Side-chain edits to a minibinder against the archaeal sulfur reduction protein DsrE

The target, DsrE, had the sequence MTKKIIVIVTQPPYGKEEAYGAIPLASAQTAVDNEAEVIFVSGGVHSVVKGQQTGYGSPAVWKKDVPSIENEIKEHLDIVNFYVVDSYLKKRGISDNEIIEGVKKITLSNLTDKILESDVTLVF

The starting binder, of 89 residues, had the sequence MSLFEKAYEKFSNEEIREIFKLIMKAIGEMSDKRPKGETFVLSSGSLFSTMMEIIVNAKSPKEAADKVIDLFLKEAERYEKELEEEENQ

Modelled complex:
Amino acid sequence: MTKKIIVIVTQPPYGKEEAYGAIPLASAQTAVDNEAEVIFVSGGVHSVVKGQQTGYGSPAVWKKDVPSIENEIKEHLDIVNFYVVDSYLKKRGISDNEIIEGVKKITLSNLTDKILESDVTLVF
Amino acid sequence: MSLFEKAYEKFSNEEIREIFKLIMKAIGEMSDKRPKGETFVLSSGSLFSTMMEIIVNAKSPKEAADKVIDLFLKEAERYEKELEEEENQ
């Protein structure tokens, strides 16, 4: 049976593993025929900004096998629906041309509807 | 090195995906006994770090998934008990 598990990302991508890990966790649902949605709110909206430097702390030594949050989004655009809540973008002065292509803007009311329609909501 | 990086050293990318797949399948199945729209709250860094610690220390992808699923079940039960206690105060 198809389930919808939505993942809400609240934490900023700067030096935190939660935002980084949420995307591969959410995307794994498609391998079991679940619907995957990731919604960025609050501090999490920074993850959808093009050109973000998201290293863990001051200068992160990245292994080649652990991609950036921006790359994780881009790599999963065809199988995961990514959304960002517009009011948080406005409060942070993030314009439409700064957002990774393929991420869809929604309102706070749309977010509420998605939560109520989901089978499970996970908050990171 | 972070726990996230340690997990990717221990398991292949495919094994990590298998772990996450099993976890998410089980979480979806738990919803069969719950009202639609119920929220499992993965609070900030501590619960996520515990999940990753389990994965790093597991013998296999299946063991990792089974233990993380148990963690999520216990956290959901604990959270619901806290809400009930607040309502009674």

The site combined a helical surface of the target, around Glu17, Pro24 and Leu25, with an exposed strand running from Val120 to Phe124. The binder laid helices against the former and paired a strand of its own with the latter. All structures and changes in binding described here were computed, and none was measured. Each round modified the working design, the best obtained up to that point.

Round 1 changed serine 44 to alanine at the start of the binder's third helix, where the serine only grazed target Glu18. Association with the target was predicted to be favored over the starting design, and the edit was kept. Ala44 packed against target Phe124, and both it and binder Gly45 formed backbone hydrogen bonds with target Val123. A small nonpolar side chain probably let this end of the strand pairing close up.

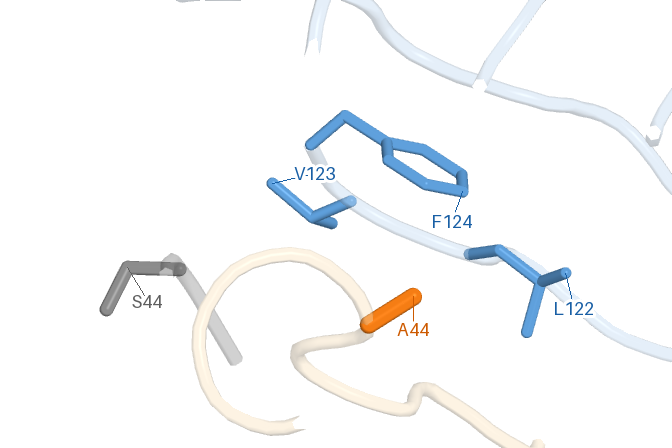
Serine 44 to alanine near target Leu122, Val123 and Phe124, with the old binder laid onto the new pose, the old side chain gray, the new one orange and target residues blue. Each close-up shows one of several predicted models, with close polar atoms joined by dashes; the description keeps to bonds found in a majority of the models.

Round 2 changed phenylalanine 20 to leucine and aspartate 32 to glycine, both in the second helix. The ring had rested on target Pro24 and Leu25, and the aspartate had formed a salt bridge with target Lys3. Predicted recognition was far poorer. Leu20 reached the same partners, but the salt bridge disappeared, as did binder Ser31's hydrogen bond to Lys3. Lost charge pairing, a smaller hydrophobic surface or a helix loosened by glycine could each have contributed.

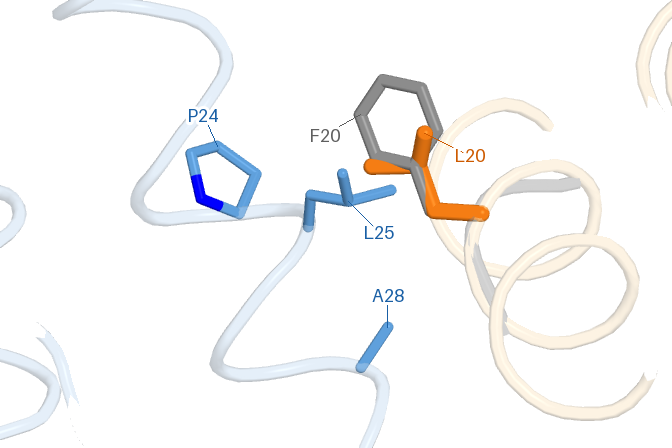
Phenylalanine 20 to leucine beside target Pro24, Leu25 and Ala28.

Round 3 changed phenylalanine 40 to leucine in the binder's strand, where the residue packed on target Val120 and hydrogen-bonded through its backbone to target Thr121. The mutant was expected to bind more avidly and became the working design. Leu40 retained those contacts and added a backbone bond to target Asp119. The branched side chain may have fitted against Val120 more easily than a rigid ring.

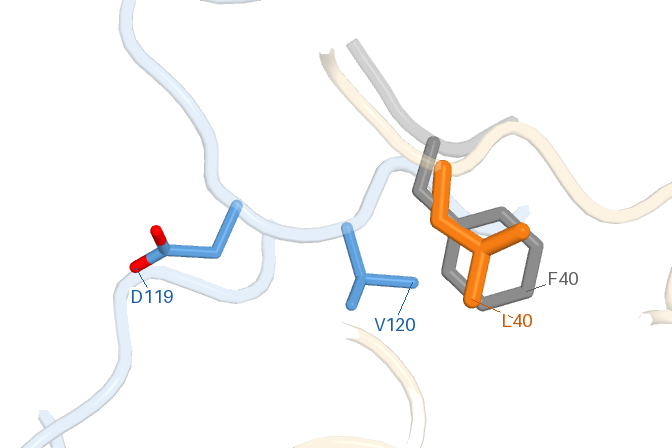
Phenylalanine 40 to leucine beside target Asp119 and Val120.

Round 4 changed arginine 17 to methionine in the second helix, at a position in marginal contact with target Ala28. Modelled affinity was about level with the working design, so arginine stayed. Methionine did pack against Ala28, but this small contact apparently added little.

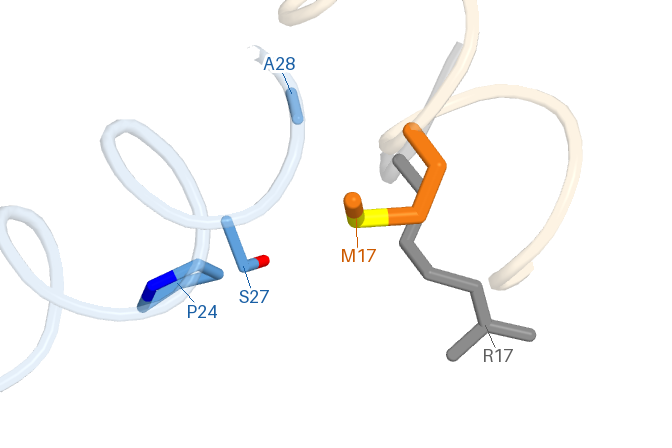
Arginine 17 to methionine near target Pro24, Ser27 and Ala28.

Round 5 changed phenylalanine 4 to lysine in the first helix. The phenylalanine had nestled among target Glu17, Tyr20, Gly21, Trp62 and Val66, with its backbone bonded to Glu17. Computed association was disfavored relative to the working design. Lys4 exchanged all of this for a salt bridge with target Glu72, suggesting that an exposed charge pair could not replace hydrophobic packing here.

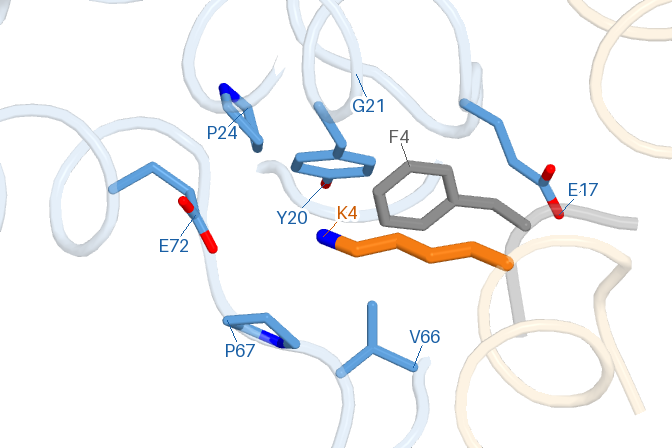
Phenylalanine 4 to lysine among target Glu17, Tyr20, Gly21, Val66 and Glu72.

Round 6 changed glycine 28 to leucine where the second helix passed close to target Lys3, Ile5 and Val120, scarcely touching them. Recognition was predicted to be much poorer. Leu28 contacted target Lys3, Ile5, Val32 and Asn34, but binder Lys21, Met24 and Ser31 lost their packing on target Val32, Leu122 and Asp119, respectively. The added bulk probably wedged the helix out of position.

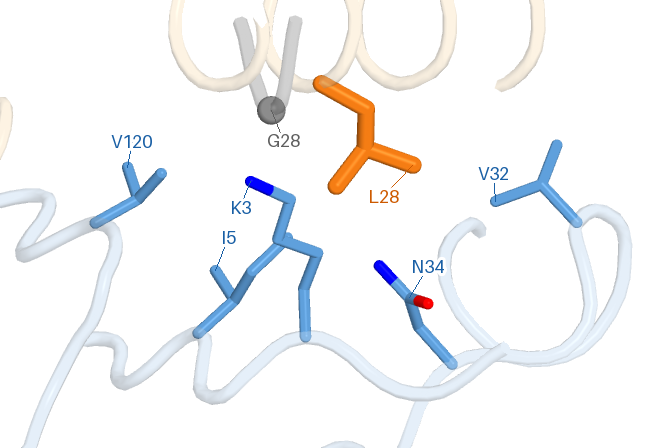
Glycine 28 to leucine among target Lys3, Ile5, Val32, Asn34 and Val120.

Round 7 changed serine 43 to threonine, a strand position that brushed target Val123. The mutant was expected to bind much as the working design did and was not retained. Threonine made the same faint contact, so its extra methyl group seemed to find nothing useful.

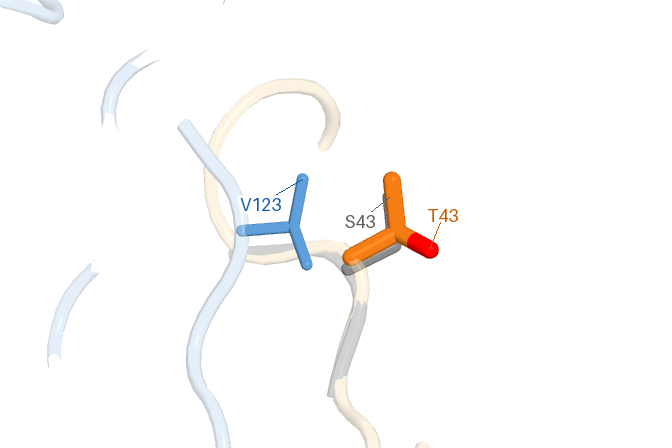
Serine 43 to threonine beside target Val123.

Round 8 changed glutamate 5 to arginine and leucine 40 to phenylalanine. Glu5, in the first helix, had packed against and hydrogen-bonded to target Trp62, while Leu40 held target Val120 and the backbone of Asp119 and Thr121. The model predicted a loss in affinity. Arg5 lay on target Val66 instead, and Phe40 lacked the Asp119 bond. Reversing round 3 could have accounted for the loss, leaving the arginine's own effect uncertain.

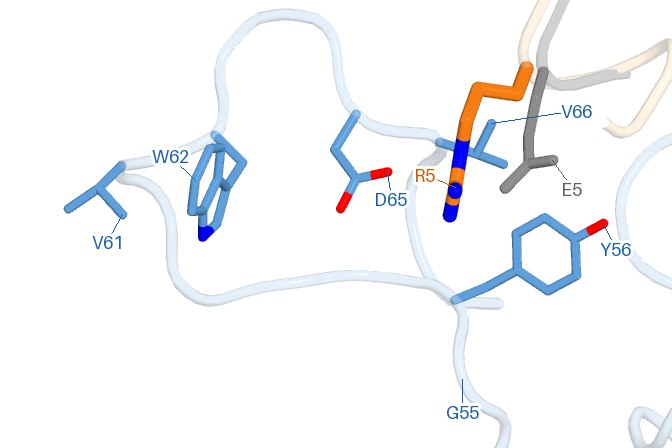
Glutamate 5 to arginine near target Tyr56, Trp62, Asp65 and Val66.

Round 9 changed asparagine 13 to lysine in the second helix, just within reach of target Asp65. Predicted association was on par with the working design, which was left unchanged. Despite the nearby negative charge, lysine made no lasting contact and probably remained in solvent.

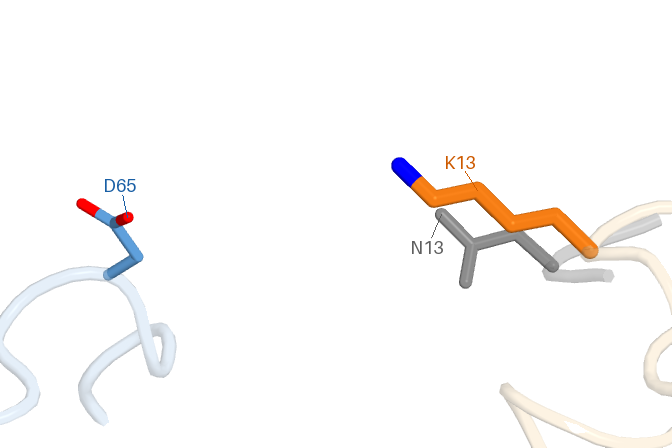
Asparagine 13 to lysine near target Asp65.

Round 10 changed that same peripheral asparagine 13 to proline, together with methionine 24 to phenylalanine. Met24 had reached from the second helix in among target Ile5, Leu25, Gln29 and Leu122. Modelled recognition was poorer. Pro13 had no stable partner. Phe24 added target Ala26 and Ala28 to the methionine's contacts, but binder Phe4 came away from target Glu17 and Tyr20. Either the stiff ring or the proline may have shifted the helices.

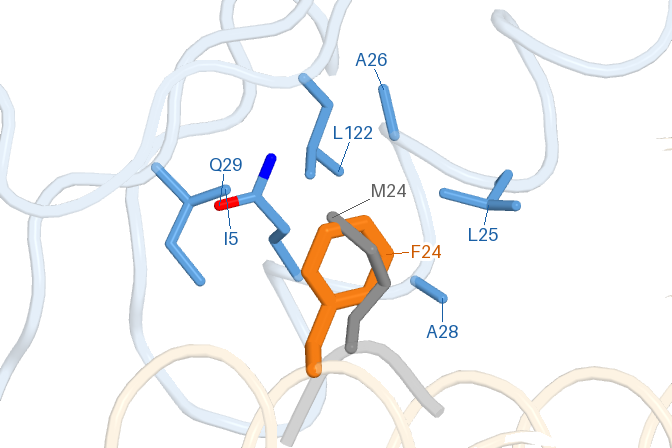
Methionine 24 to phenylalanine among target Ile5, Leu25, Ala26, Ala28, Gln29 and Leu122.

Round 11 changed phenylalanine 20 to tyrosine and aspartate 32 to tryptophan, altering the contact with target Pro24 and Leu25 and the salt-bridge partner of target Lys3. The mutant was expected to bind less avidly. Tyr20 kept the packing, whereas Trp32 merely lay against Lys3, and the first helix lost backbone bonds to target Glu17. As in round 2, removing the salt bridge was a plausible cause that could not be separated from the edit at position 20.

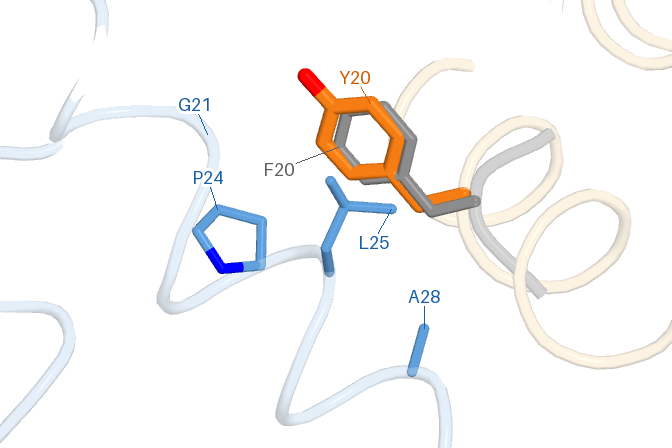
Phenylalanine 20 to tyrosine beside target Gly21, Pro24, Leu25 and Ala28.

Round 12 changed tyrosine 8 to isoleucine and glycine 45 to valine. Tyr8, in the first helix, had rested on target Val66, and Gly45 had bonded to the backbone of target Val123. Computed affinity fell. Ile8 made no persistent contact, while Val45 kept the backbone bond and added packing on target Gln11 and Phe124. The lost aromatic contact or crowding at the start of the third helix might have been responsible.

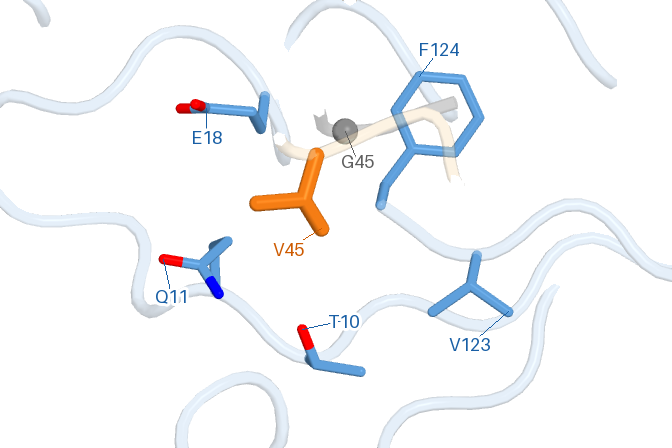
Glycine 45 to valine near target Thr10, Gln11, Glu18, Val123 and Phe124.

Round 13 changed leucine 40 to alanine and alanine 44 to tyrosine. These residues had fastened opposite ends of the strand pairing, packing on target Val120 and Phe124, respectively. Association was predicted to be strongly disfavored. Both replacements were left barely in contact, and the backbone bonds from binder positions 40, 44 and 45 vanished. Too little side chain at one end and too much at the other probably loosened the pairing, in unknown proportions.

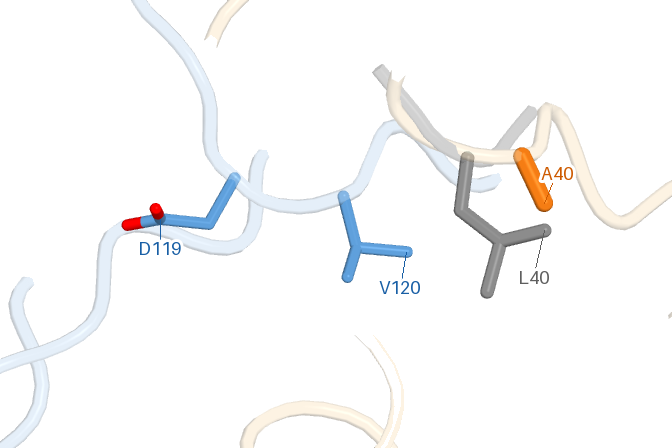
Leucine 40 to alanine beside target Asp119 and Val120.

Round 14 changed phenylalanine 4 to leucine and glutamate 80 to leucine. Phe4 had occupied the patch formed by target Glu17, Tyr20, Gly21, Trp62 and Val66, while Glu80, in the fourth helix, had no regular target contact. Predicted recognition was better, and both edits entered the working design. Leu4 held Glu17 and Tyr20 and reached target Tyr56, as did binder Ser2 and Glu5. Leu80 stayed clear of the target. A resettling of the first helix could explain the gain, but neither edit was tested alone.

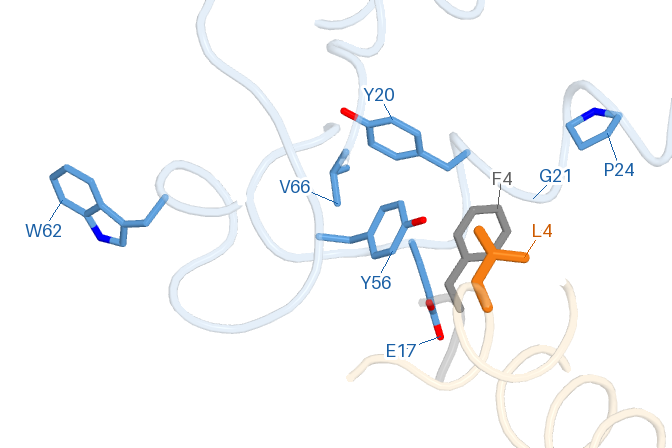
Phenylalanine 4 to leucine among target Glu17, Tyr20, Gly21, Tyr56, Trp62 and Val66.

Round 15 changed leucine 3 to glutamate in the first helix, where the leucine skimmed target Glu17. The mutant was expected to bind less avidly than the working design. Glu3 made a backbone bond to Glu17, but binder Ser2, Leu4 and Glu5 all left target Tyr56. Placing an acid near Glu17 may have displaced the helix tip.

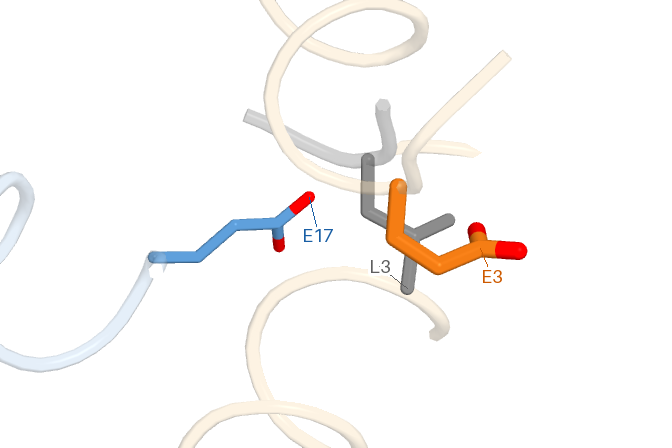
Leucine 3 to glutamate beside target Glu17.

Round 16 changed glycine 28 to serine and valine 41 to tryptophan. Gly28 had lightly touched target Lys3, Ile5 and Val120, and Val41, in the strand, had done the same with target Thr121 and Val123. A loss in affinity was predicted. Yet Ser28 hydrogen-bonded to target Lys3 and Asn34, and Trp41 packed on target Ile115, Thr121 and Val123. These contacts did not explain the result, although round 6 also suggested little room at position 28.

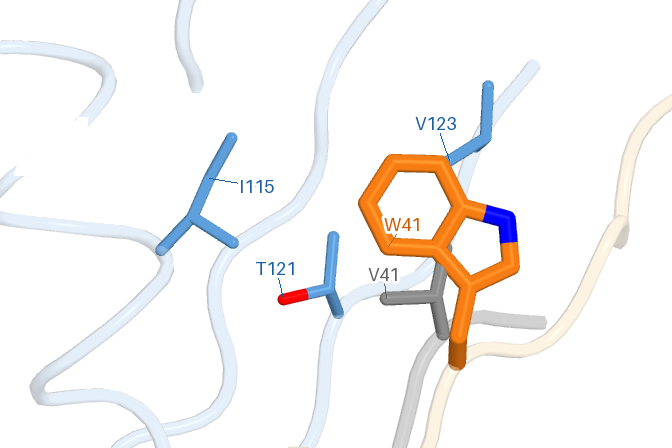
Valine 41 to tryptophan against target Ile115, Thr121 and Val123.

Round 17 changed serine 43 to glutamine, again at the fringe of target Val123. Modelled association was comparable to the working design, and serine remained. Glutamine engaged Val123 no more than serine or threonine had, consistent with a tolerant position.

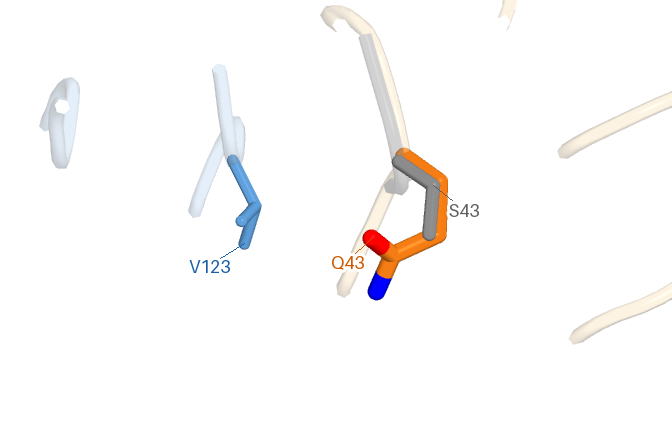
Serine 43 to glutamine beside target Val123.

Round 18 changed serine 31 to asparagine late in the second helix, where the serine lay against target Asp119. Computed recognition was poorer. Asn31 contacted target Val120 instead, binder Arg34 lost its salt bridge with Asp119, and binder Ile27 left target Leu122. The larger side chain seemed to disturb a closely fitted corner.

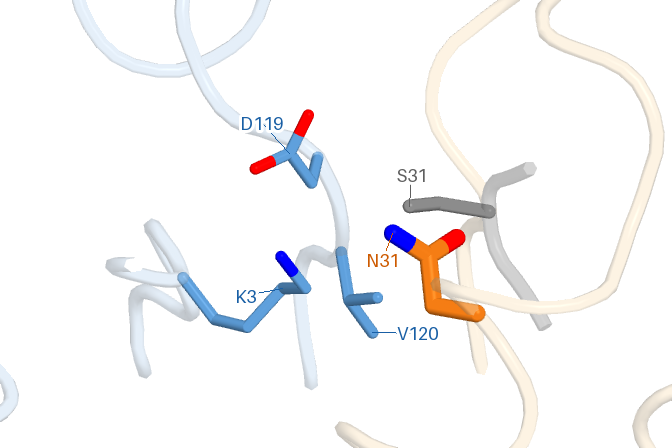
Serine 31 to asparagine near target Lys3, Asp119 and Val120.

Round 19 changed leucine 40 to phenylalanine alone, at the residue that packed on target Val120 and paired with the backbone of Asp119 and Thr121. The mutant was expected to bind less avidly, in agreement with round 3. Phe40 preserved all these contacts, so the Asp119 bond alone could not explain the preference for leucine. The first helix, however, lost target Tyr56, perhaps because the ring subtly tilted the binder.

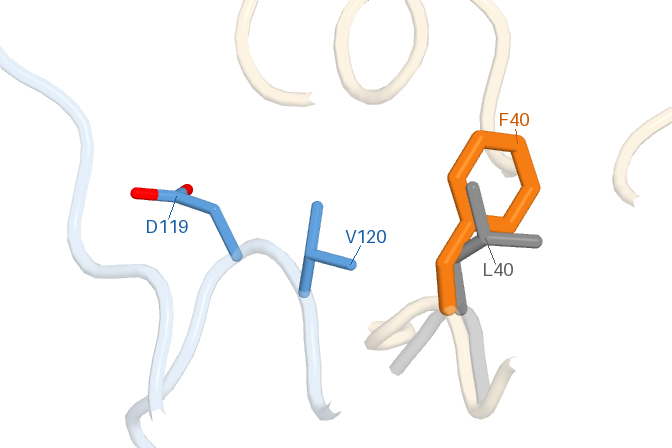
Leucine 40 to phenylalanine beside target Asp119 and Val120.

The best design overall came from round 14 and carried serine 44 to alanine, phenylalanine 40 to leucine, phenylalanine 4 to leucine and glutamate 80 to leucine. It was predicted to bind far better than the starting design, with a confidently modelled interface. Its sequence was MSLLEKAYEKFSNEEIREIFKLIMKAIGEMSDKRPKGETLVLSAGSLFSTMMEIIVNAKSPKEAADKVIDLFLKEAERYLKELEEEENQ

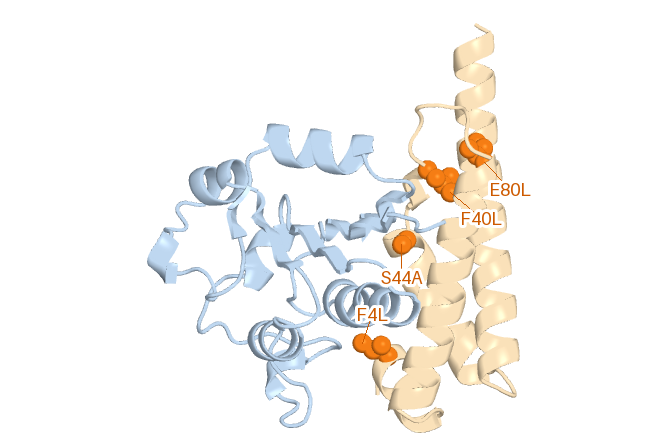
The final complex, with the target pale blue, the binder pale orange and side chains that differ from the start as orange spheres.

The predictions favored a binder that paired its backbone with the target from Asp119 to Val123, using leucine at position 40 against Val120, Leu42 against Val120 and Leu122, and a small alanine at 44 against Phe124. They favored a hydrophobic side chain over lysine at position 4, near target Tyr20 and Tyr56. Binder Phe20, Met24, Ile27 and Phe48 supplied the nonpolar core over target Pro24, Leu25, Leu122 and Phe124, with binder Asp32 and Arg34 pairing with target Lys3 and Asp119 at its edge, although their individual contributions were not isolated.

The predictions also favored keeping binder Gly28 and Ser31 small and avoiding glutamate at position 3 and phenylalanine at 40. Added bulk at 24, 41, 44 and 45 appeared only in unfavorable pairs of edits and so warranted more tentative caution, whereas positions 13, 17 and 43 tolerated the single edits tried. Throughout, new contacts at an edited residue were a poor guide to predicted affinity when its neighbors lost theirs.